Side-chain changes in a nanobody directed at a spider barrier-to-autointegration factor-like protein

The surface covered by the nanobody was formed by both ends of the target, a barrier-to-autointegration factor-like protein from Araneoidea. It comprised the N-terminal tail, the helix and loop that follow it, and the C-terminal helix. Every structure and binding outcome described here was computed rather than measured.

Target sequence: MPKVSQKYLDFMNSPIGDKDIDSIPGINEAMSKKLVAQGYDKAWVLLGQFLVLKKNKNSFLVWMKEFCGATNYGASLCYQCLSEWCDMYI

Starting nanobody: QVQLVESGGGLVQPGGSLRLSCAASGFTFSRYPMIWVRQAPGKGPEWIAYIGRRGSTLRDDSTKGRFTISRDNAKNTLYLQMTSLKPEDTALYYCARFNLEKPGSLYRGPGTQVTVSS

This is the structural model for those sequences.
């Protein structure tokens, strides 16, 4: 069961701004390193990718696993956070 | 004029159950995620449970699955079902919504007191 965390609530409670990639819930250190190495160093960059995939859950989860080695849990939490963030802000 | 009003708190013995309610008005309830927060005397706020606009939920691990958040969008009401209550659950419980006009802050109600004591 995904848990409520201050990280999740902090992300949701503000505009995307210039937040670092590791501010997104579900992004662990290993994923962050792979993302940064590919130029995905800011949350808005990953948000862009999420939007390019048209917010499709399966597409985003597959992409996350392939691109940065995401676990099912981490990718799902990231998807939920970005999806709900978009519902509030876009 | 976002308004949130909690109810259902009270004094309960250890092992007991309570259902908290949060009546929402002044905004389109179904469009927002909602959260329950508790604050014990002398402690900072503790995030208990989260429910998204489409019903997805997150829970705090410290409650060990004893608390269940739910919402009834038709009634503009948020719920927290608490079971197997322990003395450490004693706190002021309030519901909250993100404040998009003032990021970093929350709209919250005055809270409802839950006291678990024998």
């Amino acid at each position: 069961m995904p848990k409520v965390s201050q990280k999740y609530l902090d992300f949701m409670n503000s505009p995307i701004g210039d937040k670092d990639i590791d501010s997104i819930p579900g992004i662990n250190e290993a994923m962050s390193k792979k993302l940064v190495a590919q130029g995905y160093d800011k949350a808005w960059v990953l948000l862009g990718q999420f939007l390019v995939l048209k917010k499709n859950k399966n597409s985003f989860l597959v992409w996350m696993k392939e691109f940065c080695g995401a676990t099912n849990y981490g990718a799902s939490l990231c998807y939920q956070c970005l999806s709900e963030w978009c519902d509030m802000y876009i | 004029q976002v308004q949130l009003v909690e109810s259902g708190g009270g004094l309960v013995q250890p092992g007991g159950s309570l259902r908290l309610s949060c009546a929402a008005s002044g905004f389109t309830f179904s469009r927002y995620p909602m959260i329950w927060v508790r604050q014990a005397p002398g402690k900072g706020p503790e995030w208990i449970a989260y429910i998204g606009r489409r019903g997805s939920t997150l829970r705090d691990d410290s409650t060990k699955g004893r608390f269940t958040i739910s919402r009834d969008n038709a009634k503009n009401t948020l719920y927290l079902q608490m079971t197997s209550l322990k003395p450490e659950d004693t706190a002021l419980y309030y519901c909250a919504r993100f404040n998009l006009e003032k990021p970093g802050s929350l709209y919250r109600g005055p809270g409802t007191q839950v006291t678990v004591s024998s």

Each mutant was made from the best design so far, termed the template, and compared with it. Residues were numbered sequentially along each chain, not by an antibody scheme.

The first mutant combined Arg54Gln in CDR2 with Asn99Tyr in CDR3. The starting nanobody could not be placed reliably on the target, so none of its contacts were known. Given these changes, the mutant was expected to fall short of the template in binding. It too lacked a dependable pose, leaving the loss unexplained.

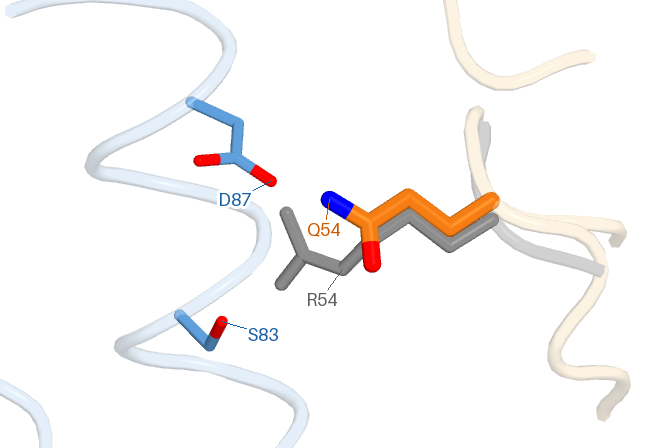
Arg54Gln is shown with target Ser83 and Asp87, the old side chain in gray, the new in orange and the target residues in blue. In every panel, a dashed line is a polar contact in that particular model; the text follows the consensus of the predictions, so the two can differ.

Leu106Ile moved the branch point of a CDR3 side chain. According to the model, it likely had no effect on binding, and it was not kept. Ile106 only grazed target Asn13, consistent with a peripheral position.

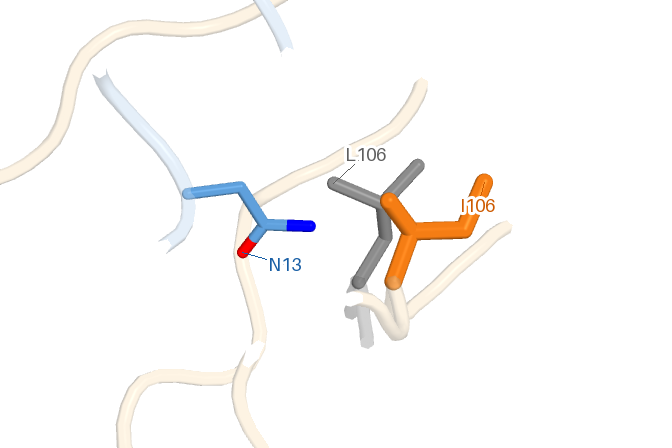
Leu106Ile is shown with target Asn13.

Gly52Leu added a side chain in CDR2, and Phe98Tyr a hydroxyl in CDR3. The predicted result was poorer binding. No trustworthy pose emerged to show why.

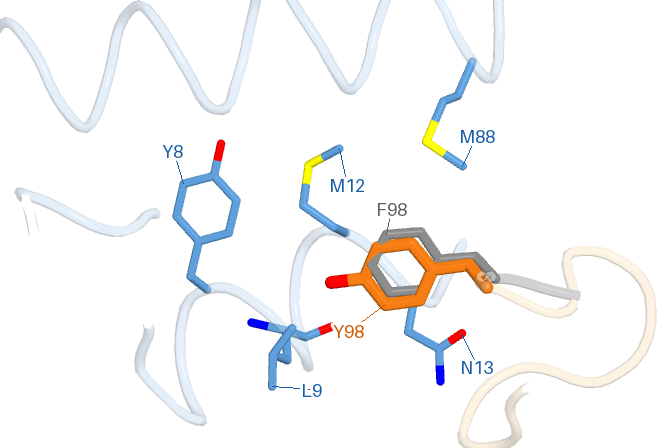
Phe98Tyr is shown with target Leu9, Met12 and Asn13.

Leu58Glu replaced a hydrophobic CDR2 residue with an acidic one. Its computed affinity came out behind that of the template. Its placement was uncertain, so a need for nonpolar surface here could only be conjectured.

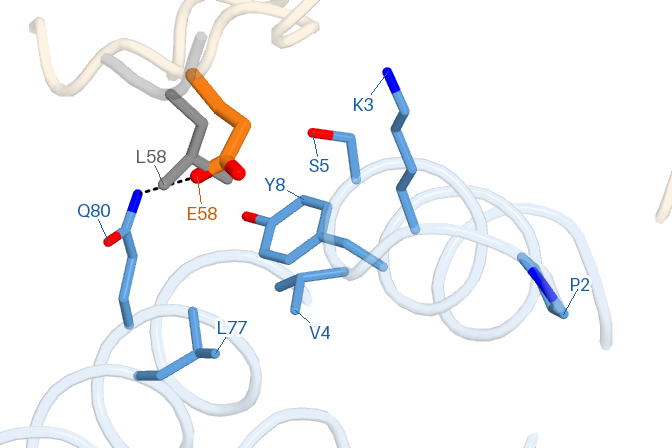
Leu58Glu is shown with target Pro2, Lys3, Val4 and Tyr8.

Arg53His and Ser56Thr in CDR2 were joined by Phe98Asn. This mutant was expected to bind less well than the template. Without a credible pose, the contacts offered no explanation.

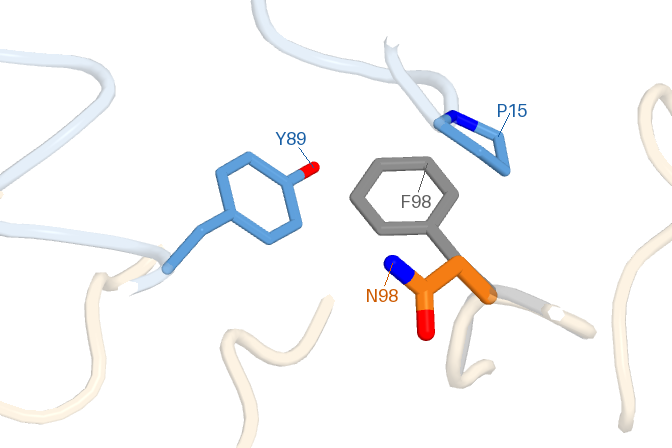
Phe98Asn is shown with target Pro15 and Tyr89, the old binder laid onto the new pose.

Arg59Leu removed a charge from CDR2, while Asn99Gln lengthened a CDR3 amide. The model suggested that binding was unaffected, and the template stayed. Leu59 formed a main-chain hydrogen bond with the backbone of target Val4, and Gln99 brushed target Asn13.

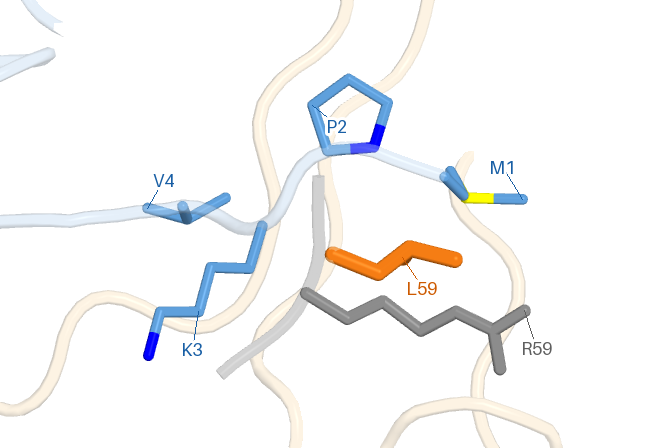
Arg59Leu is shown with target Met1 to Val4.

Arg59Trp put a large aromatic ring at the same position. The prediction was improved binding, and this mutant became the template. Trp59 lay against target Met1 and made backbone-to-backbone hydrogen bonds with target Pro2 and Val4. The broad indole may have steadied this pairing with the tail more effectively than arginine or leucine.

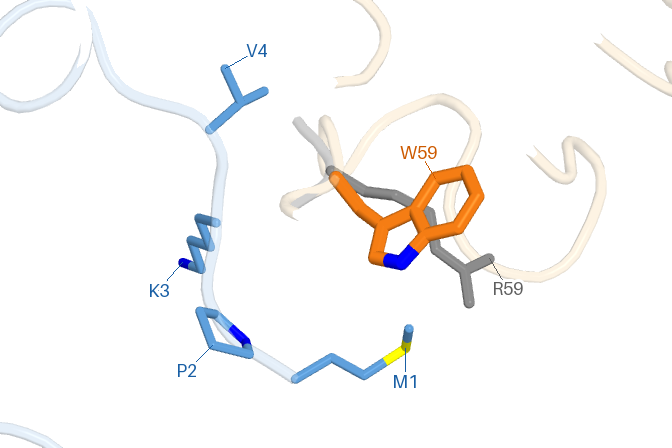
Arg59Trp is shown with target Met1 to Val4.

Gly52Lys and Gly104Ala replaced two glycines, the first just reaching target Glu84 and the second, in CDR3, hydrogen bonded to the backbone of target Asn13. Modelled affinity came out far behind the template's. No reliable pose remained, perhaps because one or both sites needed the small size or backbone freedom of glycine.

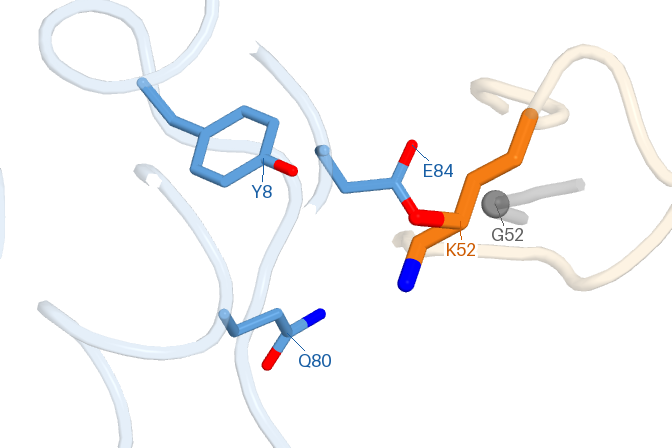
Gly52Lys is shown with target Tyr8, Gln80 and Glu84.

Arg54Gly, Gly104Asn and Ser105Lys were made together. Arg54 had formed a salt bridge with target Asp87, and the other two had made backbone hydrogen bonds to target Asn13. The mutant was expected to fall far short of the template. Its position became uncertain, plausibly because two separate polar anchors were disturbed at once.

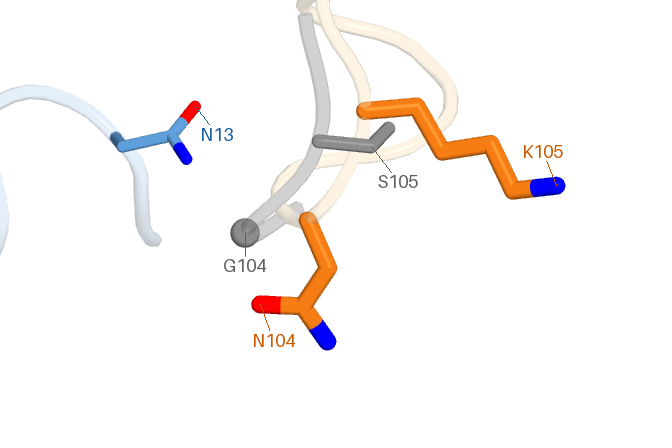
Gly104Asn and Ser105Lys are shown with target Asn13.

Tyr50Met, Leu58Phe and Leu100Phe altered three packing residues. Tyr50 in CDR2 had rested on target Tyr8 and Leu9, Leu58 on target Pro2, Lys3, Val4 and Tyr8, and Leu100 in CDR3 on target Met88 and Tyr89. By the model's account, binding was likely much diminished. The complex was no longer well defined. All three replacements were hydrophobic, suggesting that shape mattered for at least one.

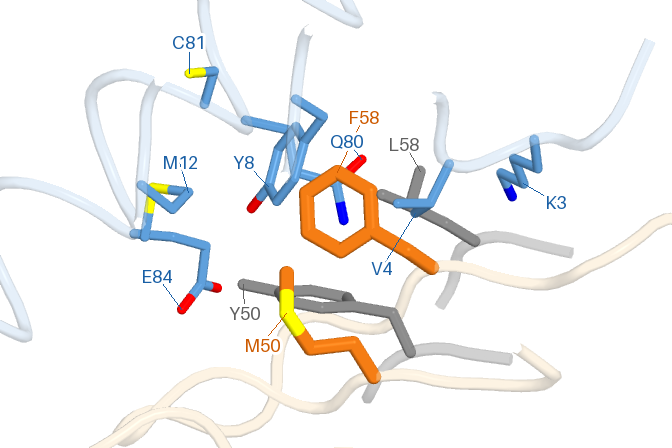
Leu58Phe and Tyr50Met are shown with target Val4, Tyr8, Met12 and Glu84.

Tyr50Met was next paired with Gly104Val, affecting the ring on target Tyr8 and Leu9 and the glycine bonded to target Asn13. The computed verdict was much poorer binding, with no dependable pose. Either the lost aromatic packing or a branched side chain constraining CDR3 could have been responsible.

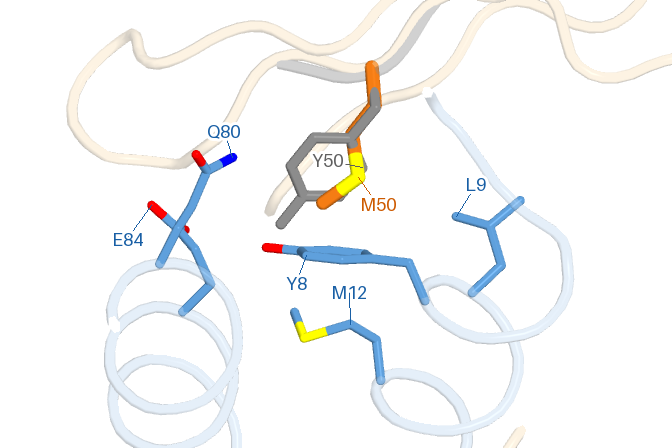
Tyr50Met is shown with target Tyr8, Leu9 and Glu84, the mutant laid onto the template's pose.

Arg31Lys changed a CDR1 residue with no persistent target contact, and Leu106Phe one that only skimmed target Asn13. Predicted affinity came out far ahead of the template's, and both changes were carried forward. Lys31 still had no regular partner, Phe106 still only skimmed target Asn13, and binder Arg53 lost a salt bridge with target Asp87. The contacts did not explain the gain, and neither change could be credited alone.

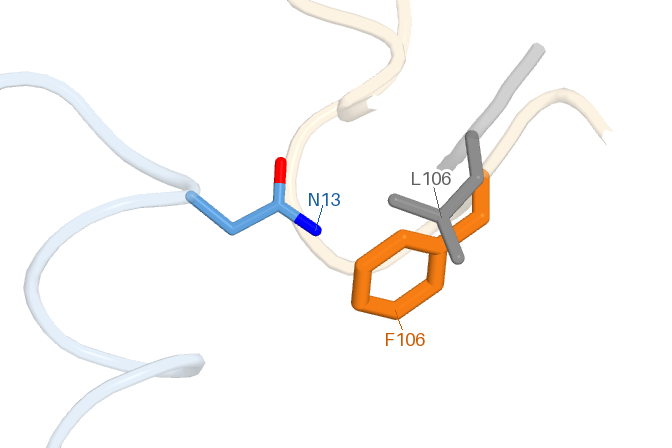
Leu106Phe is shown with target Asn13.

Arg54Asn replaced only the arginine that formed a salt bridge with target Asp87. Given this change, the mutant was expected to bind more weakly than the template. Asn54 scarcely reached the aspartate, suggesting that a short, neutral amide could not substitute for the length and charge of arginine.

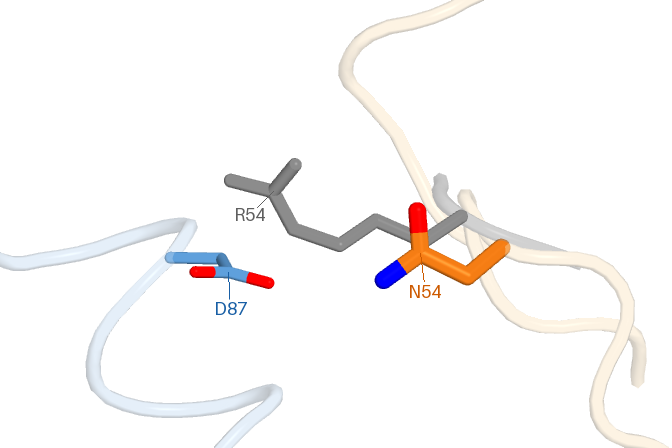
Arg54Asn is shown with target Asp87.

Ser56Tyr, Thr57Leu and Asn99His were introduced together. Ser56 had contacted target Gln80 and hydrogen bonded to target Glu84, Thr57 had lightly touched target Pro2 and Gln80, and Asn99 had grazed target Asn13. The model indicated that binding was likely enhanced, and all three entered the template. Tyr56 lay against target Tyr8, Gln80 and Glu84, whereas Leu57 and His99 only brushed target Pro2 and Asn13, respectively. Wider aromatic packing may have outweighed the lost hydrogen bond, although no mutant isolated it.

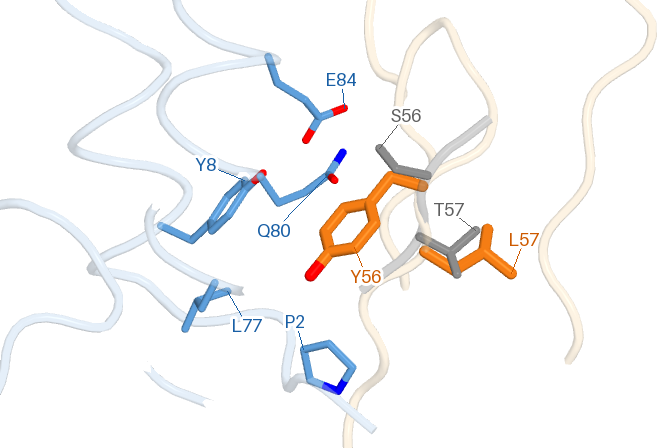
Ser56Tyr and Thr57Leu are shown with target Pro2, Tyr8, Gln80 and Glu84.

Pro33Glu, Leu57Ile and Leu100Phe followed. Pro33 in CDR1 had sat against target Met88, Leu100 against target Met88 and Tyr89, and Leu57 at the fringe of target Pro2. The prediction was much weaker binding, and the nanobody could no longer be placed with confidence. A charge or a bulkier ring may have been unsuited to the nonpolar patch around target Met88.

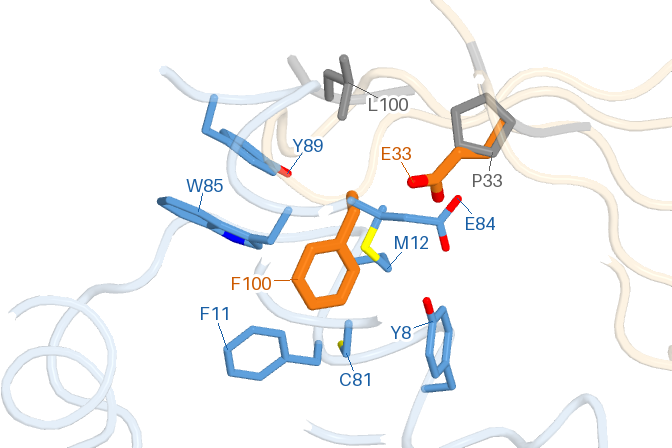
Leu100Phe and Pro33Glu are shown with target Met12, Glu84, Trp85 and Tyr89, the mutant laid onto the template's pose.

Arg54Tyr and Phe98Glu replaced the arginine bonded to target Ser83 and Asp87 and the ring covering target Leu9, Met12 and Asn13. Set against the template, computed affinity came out far behind. No convincing pose was found. Losing the salt bridge and bringing a carboxylate to a largely hydrophobic surface were both plausible costs.

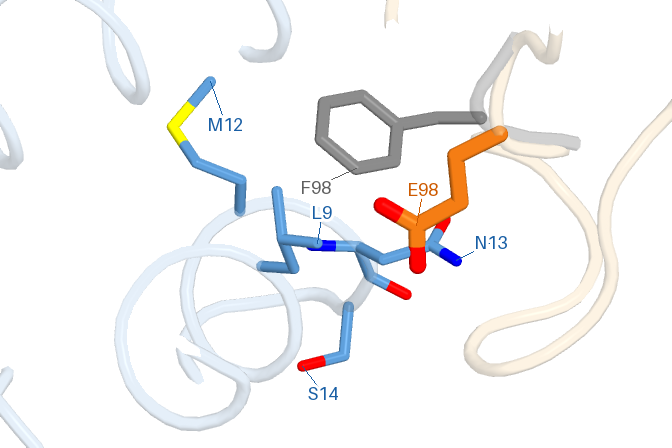
Phe98Glu is shown with target Leu9, Met12 and Asn13, the mutant laid onto the template's pose.

Tyr56Ser, Trp59Arg and Phe106Leu restored three starting residues. Tyr56 had covered target Tyr8, Gln80 and Glu84, Trp59 had held the target's tail, and Phe106 had grazed target Asn13. The mutant was expected to bind far less well than the template. Like the starting nanobody, it had no settled pose, suggesting that at least one of these rings supported the interface.

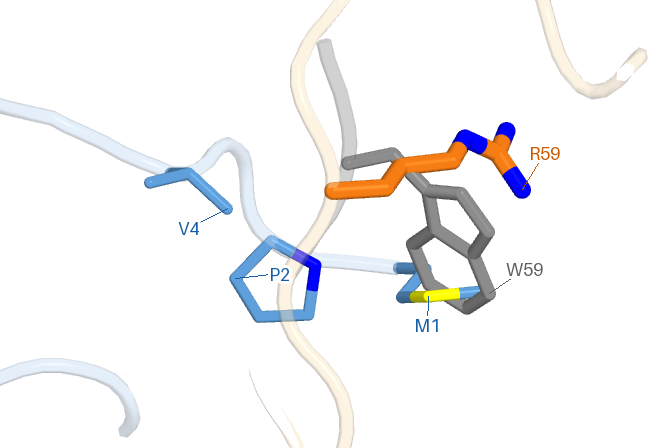
Trp59Arg is shown with target Met1, Pro2 and Val4.

Trp59Arg was also combined with Phe98Tyr, altering the residues lying on target Met1 and on target Leu9, Met12 and Asn13. According to the model, binding likely fell sharply. The pose was again unreliable. This agreed with the earlier benefit of tryptophan, although the added hydroxyl may have contributed.

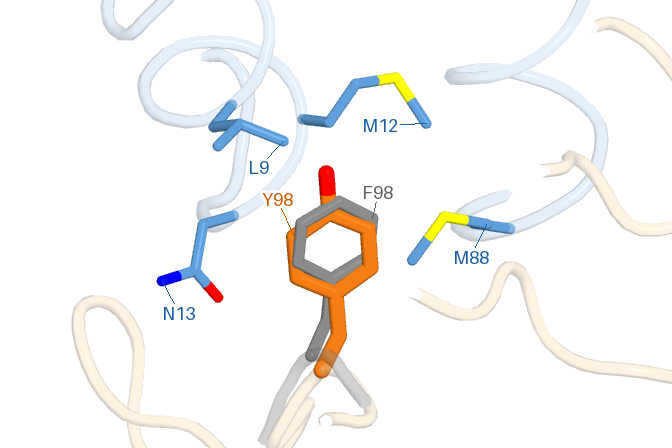
Phe98Tyr is shown with target Leu9, Met12, Asn13 and Met88.

Leu58Tyr and Gly104Asn changed the leucine set against the target's tail and Tyr8 and the glycine bonded to target Asn13. The modelled outcome was much poorer binding. No new contacts could be assigned, but crowding at the tail or strain in CDR3 would fit the earlier mutants at these positions.

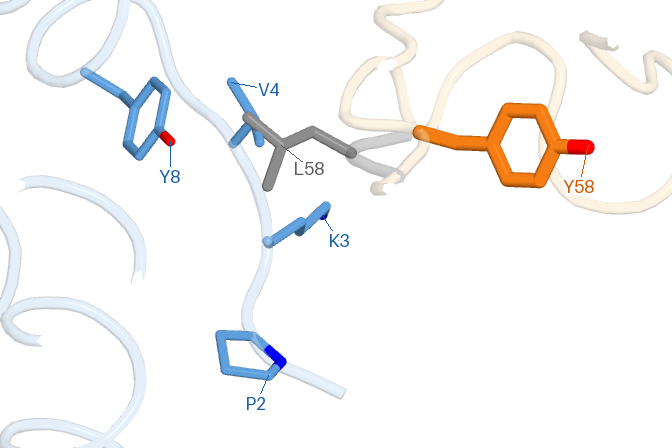
Leu58Tyr is shown with target Pro2, Lys3, Val4 and Tyr8.

The best design overall carried Arg31Lys, Ser56Tyr, Thr57Leu, Arg59Trp, Asn99His and Leu106Phe. It was predicted to bind far better than the starting nanobody, through a confidently modelled interface.

Final nanobody: QVQLVESGGGLVQPGGSLRLSCAASGFTFSKYPMIWVRQAPGKGPEWIAYIGRRGYLLWDDSTKGRFTISRDNAKNTLYLQMTSLKPEDTALYYCARFHLEKPGSFYRGPGTQVTVSS

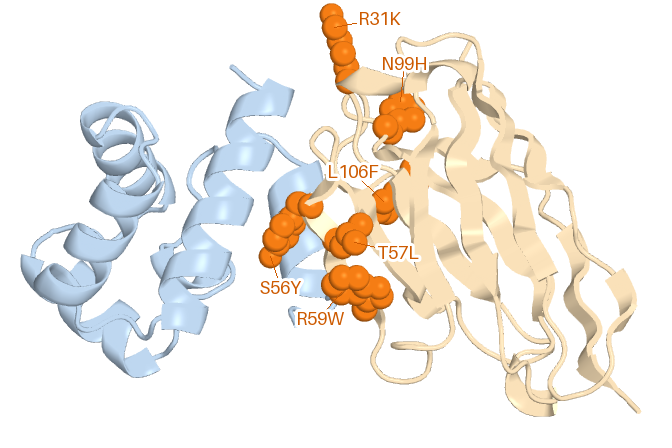
The final complex is shown with the target pale blue, the binder pale orange and side chains differing from the start as orange spheres.

Along the target's tail, the predictions favored a binder with tryptophan at 59 and leucine at 58, combining backbone pairing with hydrophobic packing. The target's first helix was covered by binder Ile35, framework Trp47, Tyr50 and Phe98, with Tyr50 and Tyr56 also reaching the C-terminal helix. That helix appeared to suit a long cation at binder position 54, opposite target Asp87, and nonpolar binder Pro33 and Leu100 against target Met88. Binder Arg53 bonded to the backbone of target Asp87, while binder Pro103, Gly104 and Ser105 followed target Asn13 to Pro15.

Single changes argued against glutamate at binder position 58, asparagine at 54 and arginine at 59. Less directly, since the changes came in combination, the predictions favored retaining Lys31 and Phe106 and keeping glycine at 52 and 104, while avoiding rings at 58 and 100, methionine at 50, an acid at 33 and added polarity at 98.